Mutations in a minibinder against the NikR nickel-binding domain

The target is the transcription factor NikR nickel binding C-terminal domain-containing protein from the TACK group.

Target sequence: MPIVSISLTDEILKDLQQLKSSMGFSGKSDAIRACIRSFVAEEKQKNVLSGMIHAILLVVHNDEYDGIVTGIKHEYEDLITTHLHSKIEGDKCMELFMMQGNAEKVANITKEFQINKKMDTIKLVAL

Starting binder sequence: SRMDDIRARLRARFEAAREEYKDNPNYAAMAEQMEQAIEEMAEQNGLSDAQVERLADAALQMLYDYAPGKPRVFIRQ

Predicted structure:
């Protein structure tokens, strides 16, 4: 188990001591661990509680990989509300996917583009 | 209204891109389609000004990164 030394302001230390007393923790380390776990759980719940998010996924790829892009698009068609496609210089295509759906599915389509390593640029902007 | 302000800001940003790329119809068309798609998403889902700016920044940055003959220039906030 790693040991870490940290510096706390007097105000934060006072808050920690009050929390330890009111919540019945046996020591400061137990109180800190509980606070970290609680904050992590709250952040995960906020990120998952909507279930529904809006996002855009931007992809640039060589036009020889159009079939891979089309295959991934078809796999996730219920997620994609708008697909814009344009040819650009250098035998490349620029794709914009506007998506609405479960955050896990949005992460999954993004990973599908990343795993094959054939996309020049992949950028996800989640709302 | 708030949506009128958003539409005006999006039009100004994407009109500059359409004018800069007027000699490349694929880029100009993509810029116009990006503007329309972001505006529709913002209206249908009540996106905040910050969310609209994040979408516009990302879309325009990608367009600039792949613009013909231009060095890469990142817009700083």
């Amino acid at each position: 188990m790693p040991i870490v030394s940290i510096s706390l302001t007097d105000e934060i230390l006072k808050d920690l001591q009050q929390l330890k007393s009111s919540m019945g923790f046996s020591g400061k380390s137990d109180a800190i661990r509980a606070c970290i776990r609680s904050f992590v759980a709250e952040e995960k719940q906020k990120n998952v509680l909507s279930g529904m998010i809006h996002a855009i996924l931007l992809v640039v790829h060589n036009d020889e990989y159009d079939g891979i892009v089309t295959g991934i698009k078809h796999e996730y068609e219920d997620l994609i509300t708008t697909h814009l496609h344009s040819k650009i210089e250098g035998d490349k295509c620029m794709e914009l996917f506007m998506m609405q759906g479960n955050a896990e599915k949005v992460a999954n389509i993004t990973k599908e583009f990343q795993i094959n390593k054939k996309m020049d640029t992949i950028k996800l902007v989640a709302l | 209204s708030r949506m009128d302000d958003i539409r005006a800001r999006l039009r100004a940003r994407f009109e500059a891109a359409r004018e800069e790329y007027k000699d490349n119809p694929n880029y100009a068309a993509m810029a116009e389609q990006m503007e329309q798609a972001i505006e529709e998403m913002a209206e249908q889902n009540g996106l905040s000004d910050a969310q609209v700016e994040r979408l516009a920044d990302a879309a325009l940055q990608m367009l600039y990164d792949y613009a013909p003959g231009k060095p890469r220039v990142f817009i700083r906030q």

All structures and binding outcomes described here come from computation, and none has been measured.

1. The first mutant, R54W, replaces a charged arginine in binder helix 3 with a bulky aromatic residue. The starting binder has no reliably modelled position on the target, so the arginine has no assignable contacts. Put simply, R54W is predicted to make the binder stick less tightly. The mutant cannot be placed reliably either, and it is dropped.

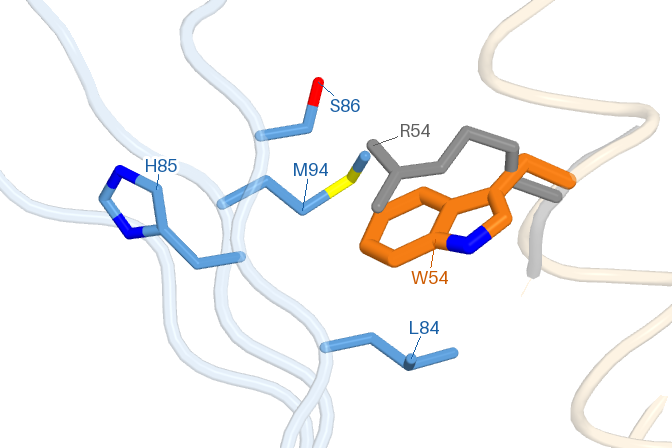
R54W near target L84, H85, S86 and M94, with the old binder overlaid on the new pose, the old side chain gray, the new one orange and target residues blue. Only one of the repeated predictions is pictured each time, with dashes for its possible hydrogen bonds; only those that persist from model to model count as bonds in the text.

2. P68R exchanges a rigid proline in a binder loop, its partners unknown, for a flexible, positive arginine. When it is introduced into the parent sequence, meaning the best design so far, predicted binding is weakened. No dependable complex emerges to explain why, and the proline stays.

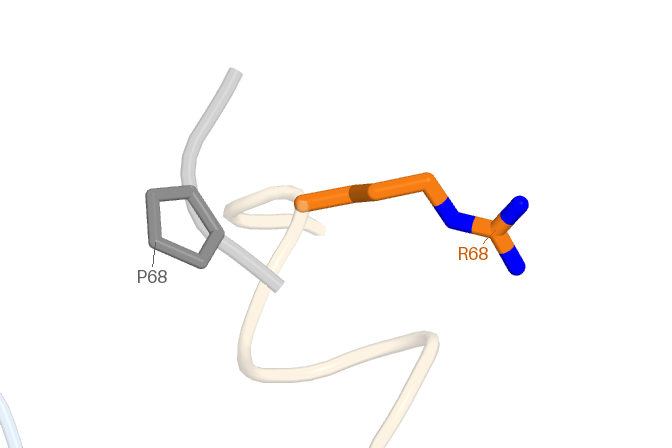
P68R, with the old binder overlaid and no target residue near enough to draw.

3. A59L/P68R pairs the same loop mutation with a larger hydrophobic side chain in binder helix 3, where A59 also has no known contacts. There is reason to expect that the pair makes binding weaker. The binding mode remains uncertain, and the leucine evidently does not make up for P68R. Neither is kept.

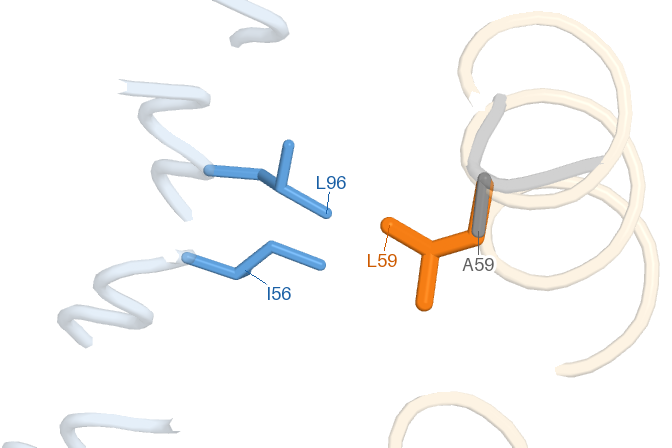
A59L beside target I56 and L96, with the old binder overlaid.

4. R54Y puts tyrosine, an aromatic residue with a polar hydroxyl, in place of the helix 3 arginine. When it is applied, the binder's hold on the target should persist essentially unchanged. With no settled geometry, it is unclear why tyrosine is tolerated better than tryptophan. The parent sequence stands.

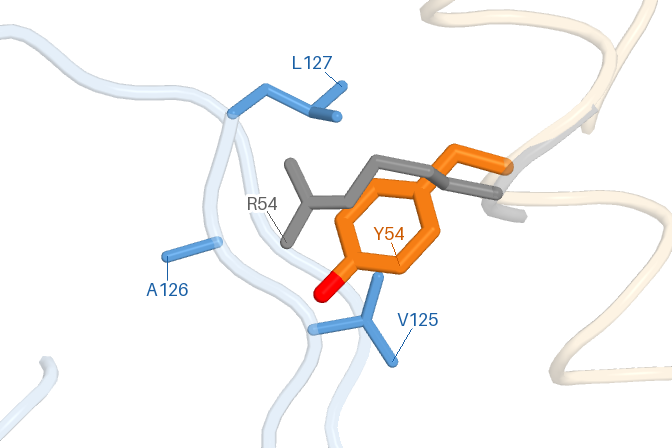
R54Y beside target V125, A126 and L127.

5. M62R replaces a methionine of binder helix 3, whose contacts are undefined, with arginine. According to the prediction, it makes the binder worse at holding the target. A charge may be unwelcome at this formerly hydrophobic position, but there is no trustworthy pose to confirm it. The methionine is retained.

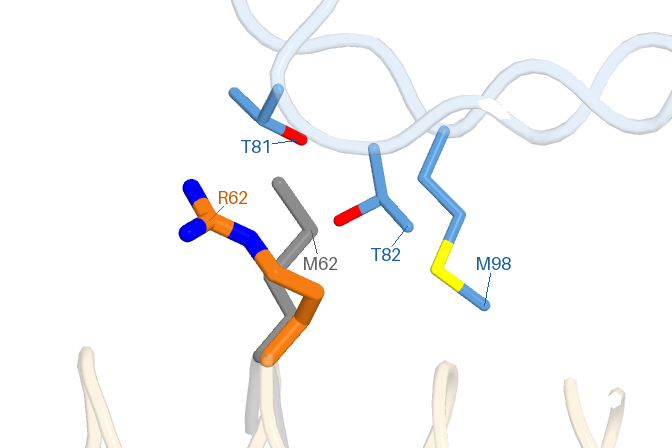
M62R near target T81, T82 and M98, with the old binder overlaid.

6. A50S adds a hydroxyl to a small helix 3 residue with no established partner. Put simply, the binder is expected to stick much as before. Its placement stays unresolved, and the mutant is set aside.

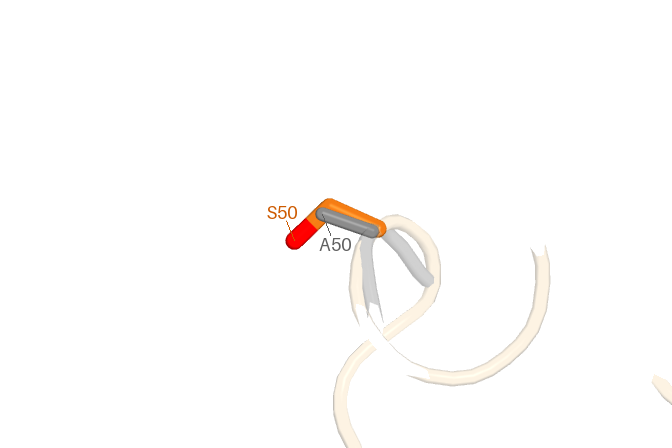
A50S, with the old binder overlaid and no target residue within drawing range.

7. M41L/Q51E/A67D brings a branched side chain into binder helix 2 and negative charges into helix 3 and a loop, all at sites without defined contacts. When the three enter the parent sequence, computed binding is weakened. The complex is still uncertain and their effects cannot be separated, so all are discarded.

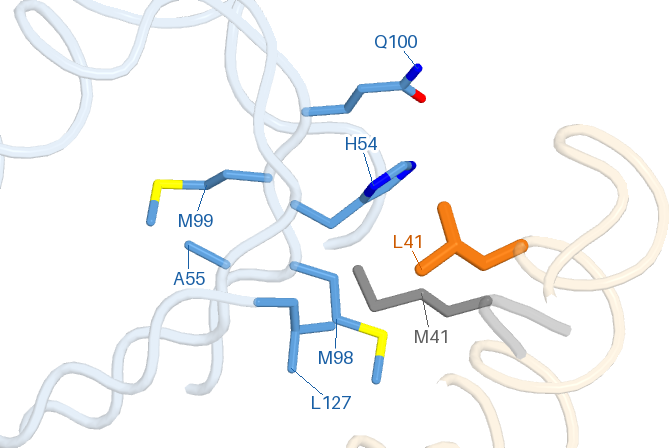
M41L among target H54, A55, M98, M99, Q100 and L127.

8. A58L/Y66R enlarges an alanine and trades an aromatic ring for a charge, both in binder helix 3 and neither with known partners. There is reason to expect weaker binding from this pair. No reliable structure shows which mutation is responsible, and the starting binder remains the parent sequence.

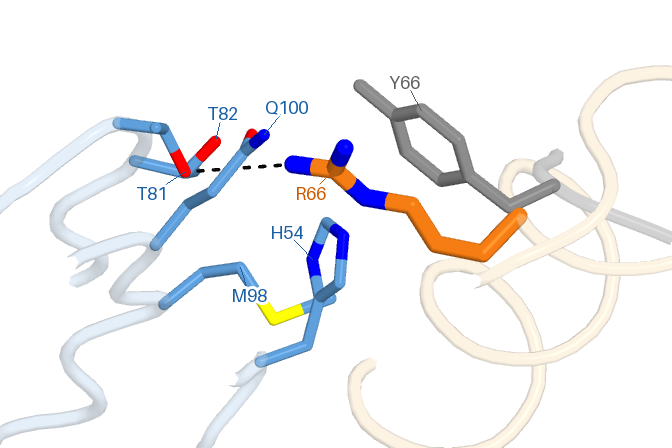
Y66R near target H54, T81, T82, M98 and Q100, with the old binder overlaid.

9. A37K replaces a helix 2 alanine, again without assignable contacts, with a long, positive lysine. When it is applied, modelled contact with the target strengthens. The binder now takes up a well-defined position, with K37 lying against target strand residues T82, L84 and M98. The hydrocarbon stem of lysine probably covers a surface that alanine cannot reach, while its charged tip can stay in water. A37K is carried forward.

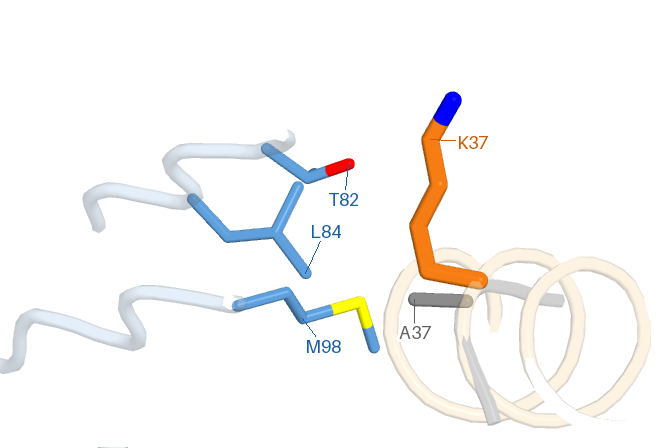
A37K beside target T82, L84 and M98.

10. L55N puts a polar amide in binder helix 3, where leucine rests against target I56 and L127. According to the prediction, it makes the binder far worse at holding the target. The defined pose is lost. Asparagine is close to leucine in size but costly to bury without hydrogen-bond partners, which suggests that this patch needs a nonpolar residue. The leucine stays.

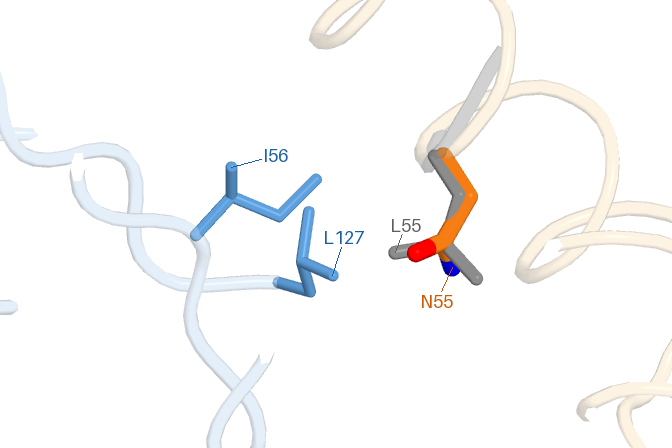
L55N beside target I56 and L127, with the old binder overlaid.

11. M34F/R54Y/Y66M alters three contacting residues. In helix 2, binder M34 touches target L96. In helix 3, binder R54 hydrogen-bonds to the backbone of target A126, while binder Y66 sits against target V60, I88, M94 and T121 and hydrogen-bonds to the last. Put simply, this mutant is predicted to stick far less tightly. It has no dependable pose and is rejected. Losing the ring and hydroxyl of Y66 is a plausible cause, though either other mutation may contribute.

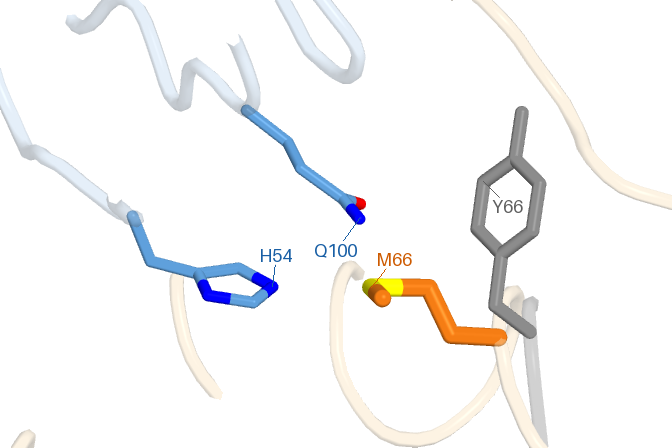
Y66M near target H54 and Q100, with the old binder overlaid.

12. P68D places an acid in the binder loop, where proline only grazes target E89. When it is introduced into the parent sequence, predicted binding is weakened. The placement becomes uncertain. Repulsion from target E89 is possible, but positive arginine also fares worse here, so loss of proline's backbone constraint is the more general inference. The mutation is dropped.

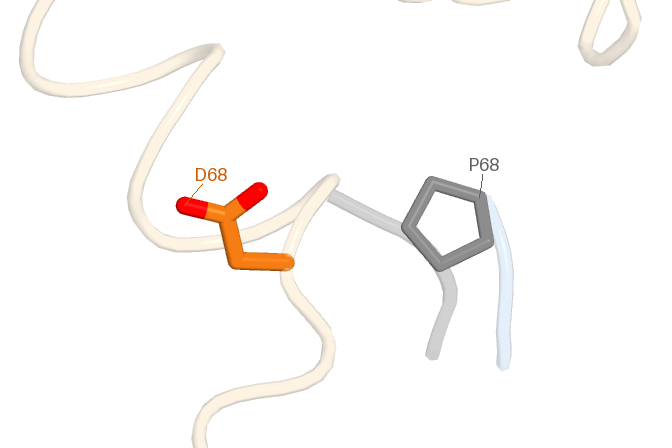
P68D, with the old binder overlaid and no target residue close enough to show.

13. A50S is now made in the parent sequence carrying K37, where this helix 3 alanine has no persistent contact with the target. There is reason to expect that it makes binding stronger. Serine has no lasting partner either, so the contacts explain neither the gain nor the difference from its neutral result in the starting binder. A50S joins the parent sequence.

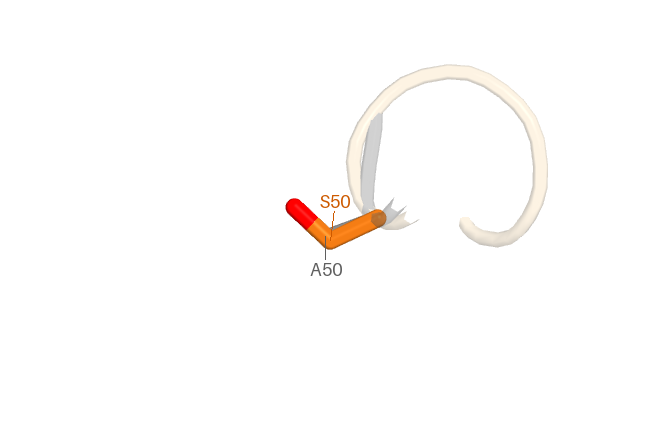
A50S, with the old binder overlaid and no target residue near enough to appear.

14. M41Y/L47F introduces two aromatic rings. Binder M41, in helix 2, lies against target H54, I56, M98 and L127, and binder L47, in a loop, also meets target L127. When the pair is applied, contact with the target is expected to strengthen greatly. Y41 keeps target H54, I56 and M98 and adds hydrogen bonds to the backbone of target A55 and M99, while F47 covers target H54 and L127. A tyrosine hydroxyl can both donate and accept, so it may anchor the ring to these strands while phenylalanine fills the adjoining surface. Neither mutation is tested alone, and both are carried forward.

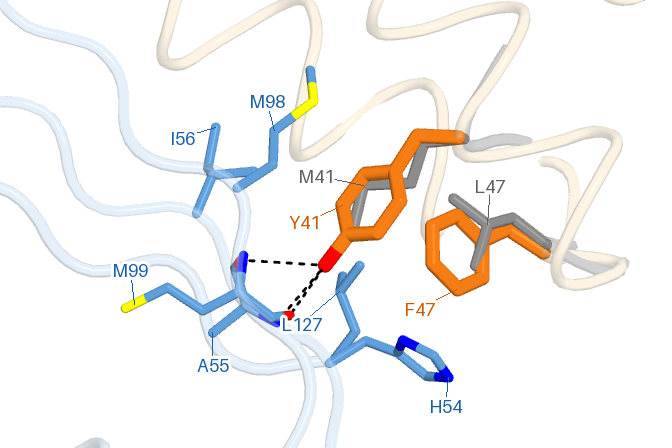
M41Y/L47F among target H54, A55, I56, M98, M99 and L127.

15. Y41I/L63R/P68H replaces that tyrosine, along with binder L63 in helix 3, which touches target M94, and the loop proline, which now rests on target E89. According to the prediction, the binder becomes far worse at holding the target. It can no longer be placed with confidence. Isoleucine cannot supply the tyrosine's hydrogen bonds, arginine brings charge to a hydrophobic contact, and histidine may loosen the loop. Any of these could matter, and none is kept.

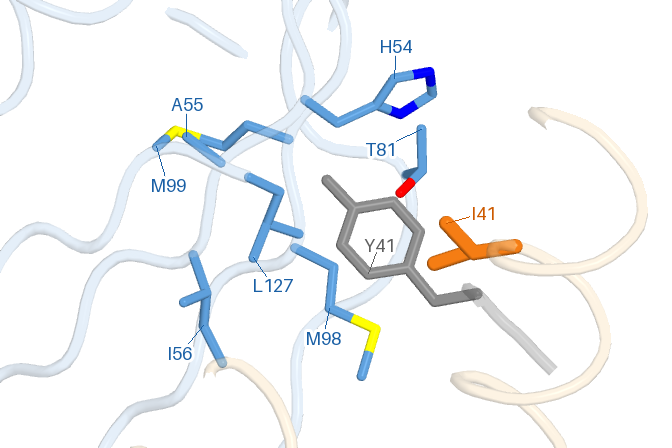
Y41I among target H54, A55, I56, T81, M98, M99 and L127.

16. M30L/A42V/Q51E changes two residues in helix 2 and one in helix 3. Binder M30 touches target L84, S86 and M94, binder A42 has no regular partner, and binder Q51 meets target L127. Put simply, the mutant is predicted to stick more tightly. L30 keeps target L84 and S86, V42 makes no steady contact, and E51 still meets target L127. Elsewhere, binder M34 shifts from target L96 to M94, binder K37 leaves target M98, and binder N26 loses a hydrogen bond to the backbone of target K87. These shifts and losses do not readily explain the gain. All three mutations are carried forward.

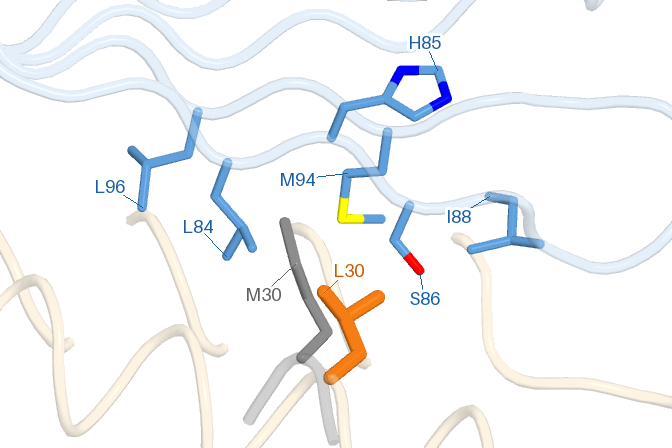
M30L near target L84, H85, S86, I88, M94 and L96.

17. Q33N/Y41A shortens two helix 2 side chains. Binder Q33 leans on target L84, and binder Y41 makes its ring contacts and backbone hydrogen bonds. When the pair is applied, contact with the target is expected to weaken sharply. N33 still reaches target L84, but A41 merely brushes target M98. Binder Y27 also loses target I88, while binder L30 and M34 gain target M94 and L96, respectively. The vacated tyrosine site is the likeliest cause, although Y41A is not isolated. The parent sequence is unchanged.

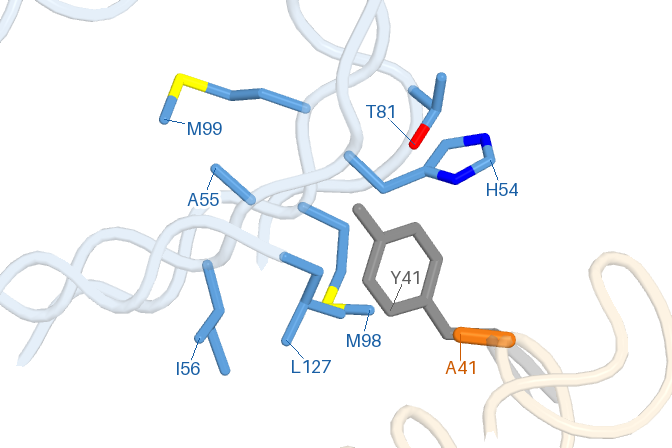
Y41A among target H54, A55, I56, T81, M98, M99 and L127.

18. K37N substitutes a short, neutral amide for the helix 2 lysine that lies against target T82. When it is introduced into the parent sequence, computed binding is weakened. N37 touches target M98 instead of T82. Since alanine and asparagine both fare worse than lysine, reach or positive charge probably matters here. The lysine is retained.

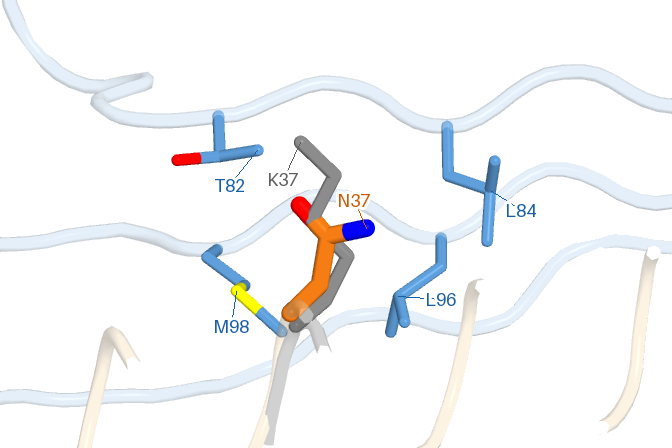
K37N beside target T82, L84, L96 and M98.

The best design overall is mutant 16, which carries M30L/A37K/M41Y/A42V/L47F/A50S/Q51E. It has a confidently modelled interface and is predicted to bind far better than the starting binder.

Final binder sequence: SRMDDIRARLRARFEAAREEYKDNPNYAALAEQMEQKIEEYVEQNGFSDSEVERLADAALQMLYDYAPGKPRVFIRQ

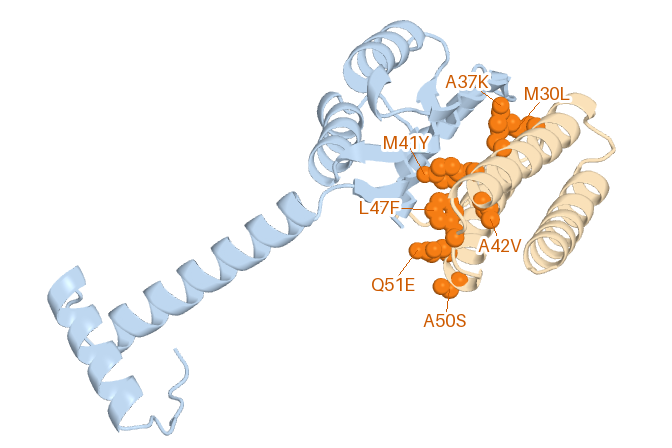
The final complex, with the target pale blue, the binder pale orange and side chains that differ from the start as orange spheres.

The predictions favor a binder that lays helices 2 and 3 across the target's largely hydrophobic strands and secures them with hydrogen bonds. On helix 2, they favor a long lysine at position 37, against target T82, and tyrosine at 41, which combines ring contacts with bonds to the backbone of target A55 and M99. The tyrosine's benefit appears together with phenylalanine at loop position 47, over target H54 and L127. Binder Y27, L30, Q33 and M34 extend this face across target L84, S86, I88 and M94, and binder N45 hydrogen-bonds to target H54.

On helix 3, the predictions favor nonpolar leucine at 55, against target I56 and L127, and methionine at 62, against target L58, V60, M94 and T121. Binder R54 and Y66 add hydrogen bonds to target A126 and T121, respectively, though Y66 is only ever changed alongside other residues. The changes to avoid are polar or charged replacements for binder L55 and M62, short side chains at 37, tryptophan at 54, loss of the loop proline at 68 and, on the evidence of combined mutations, removal of the tyrosine at 41 or 66.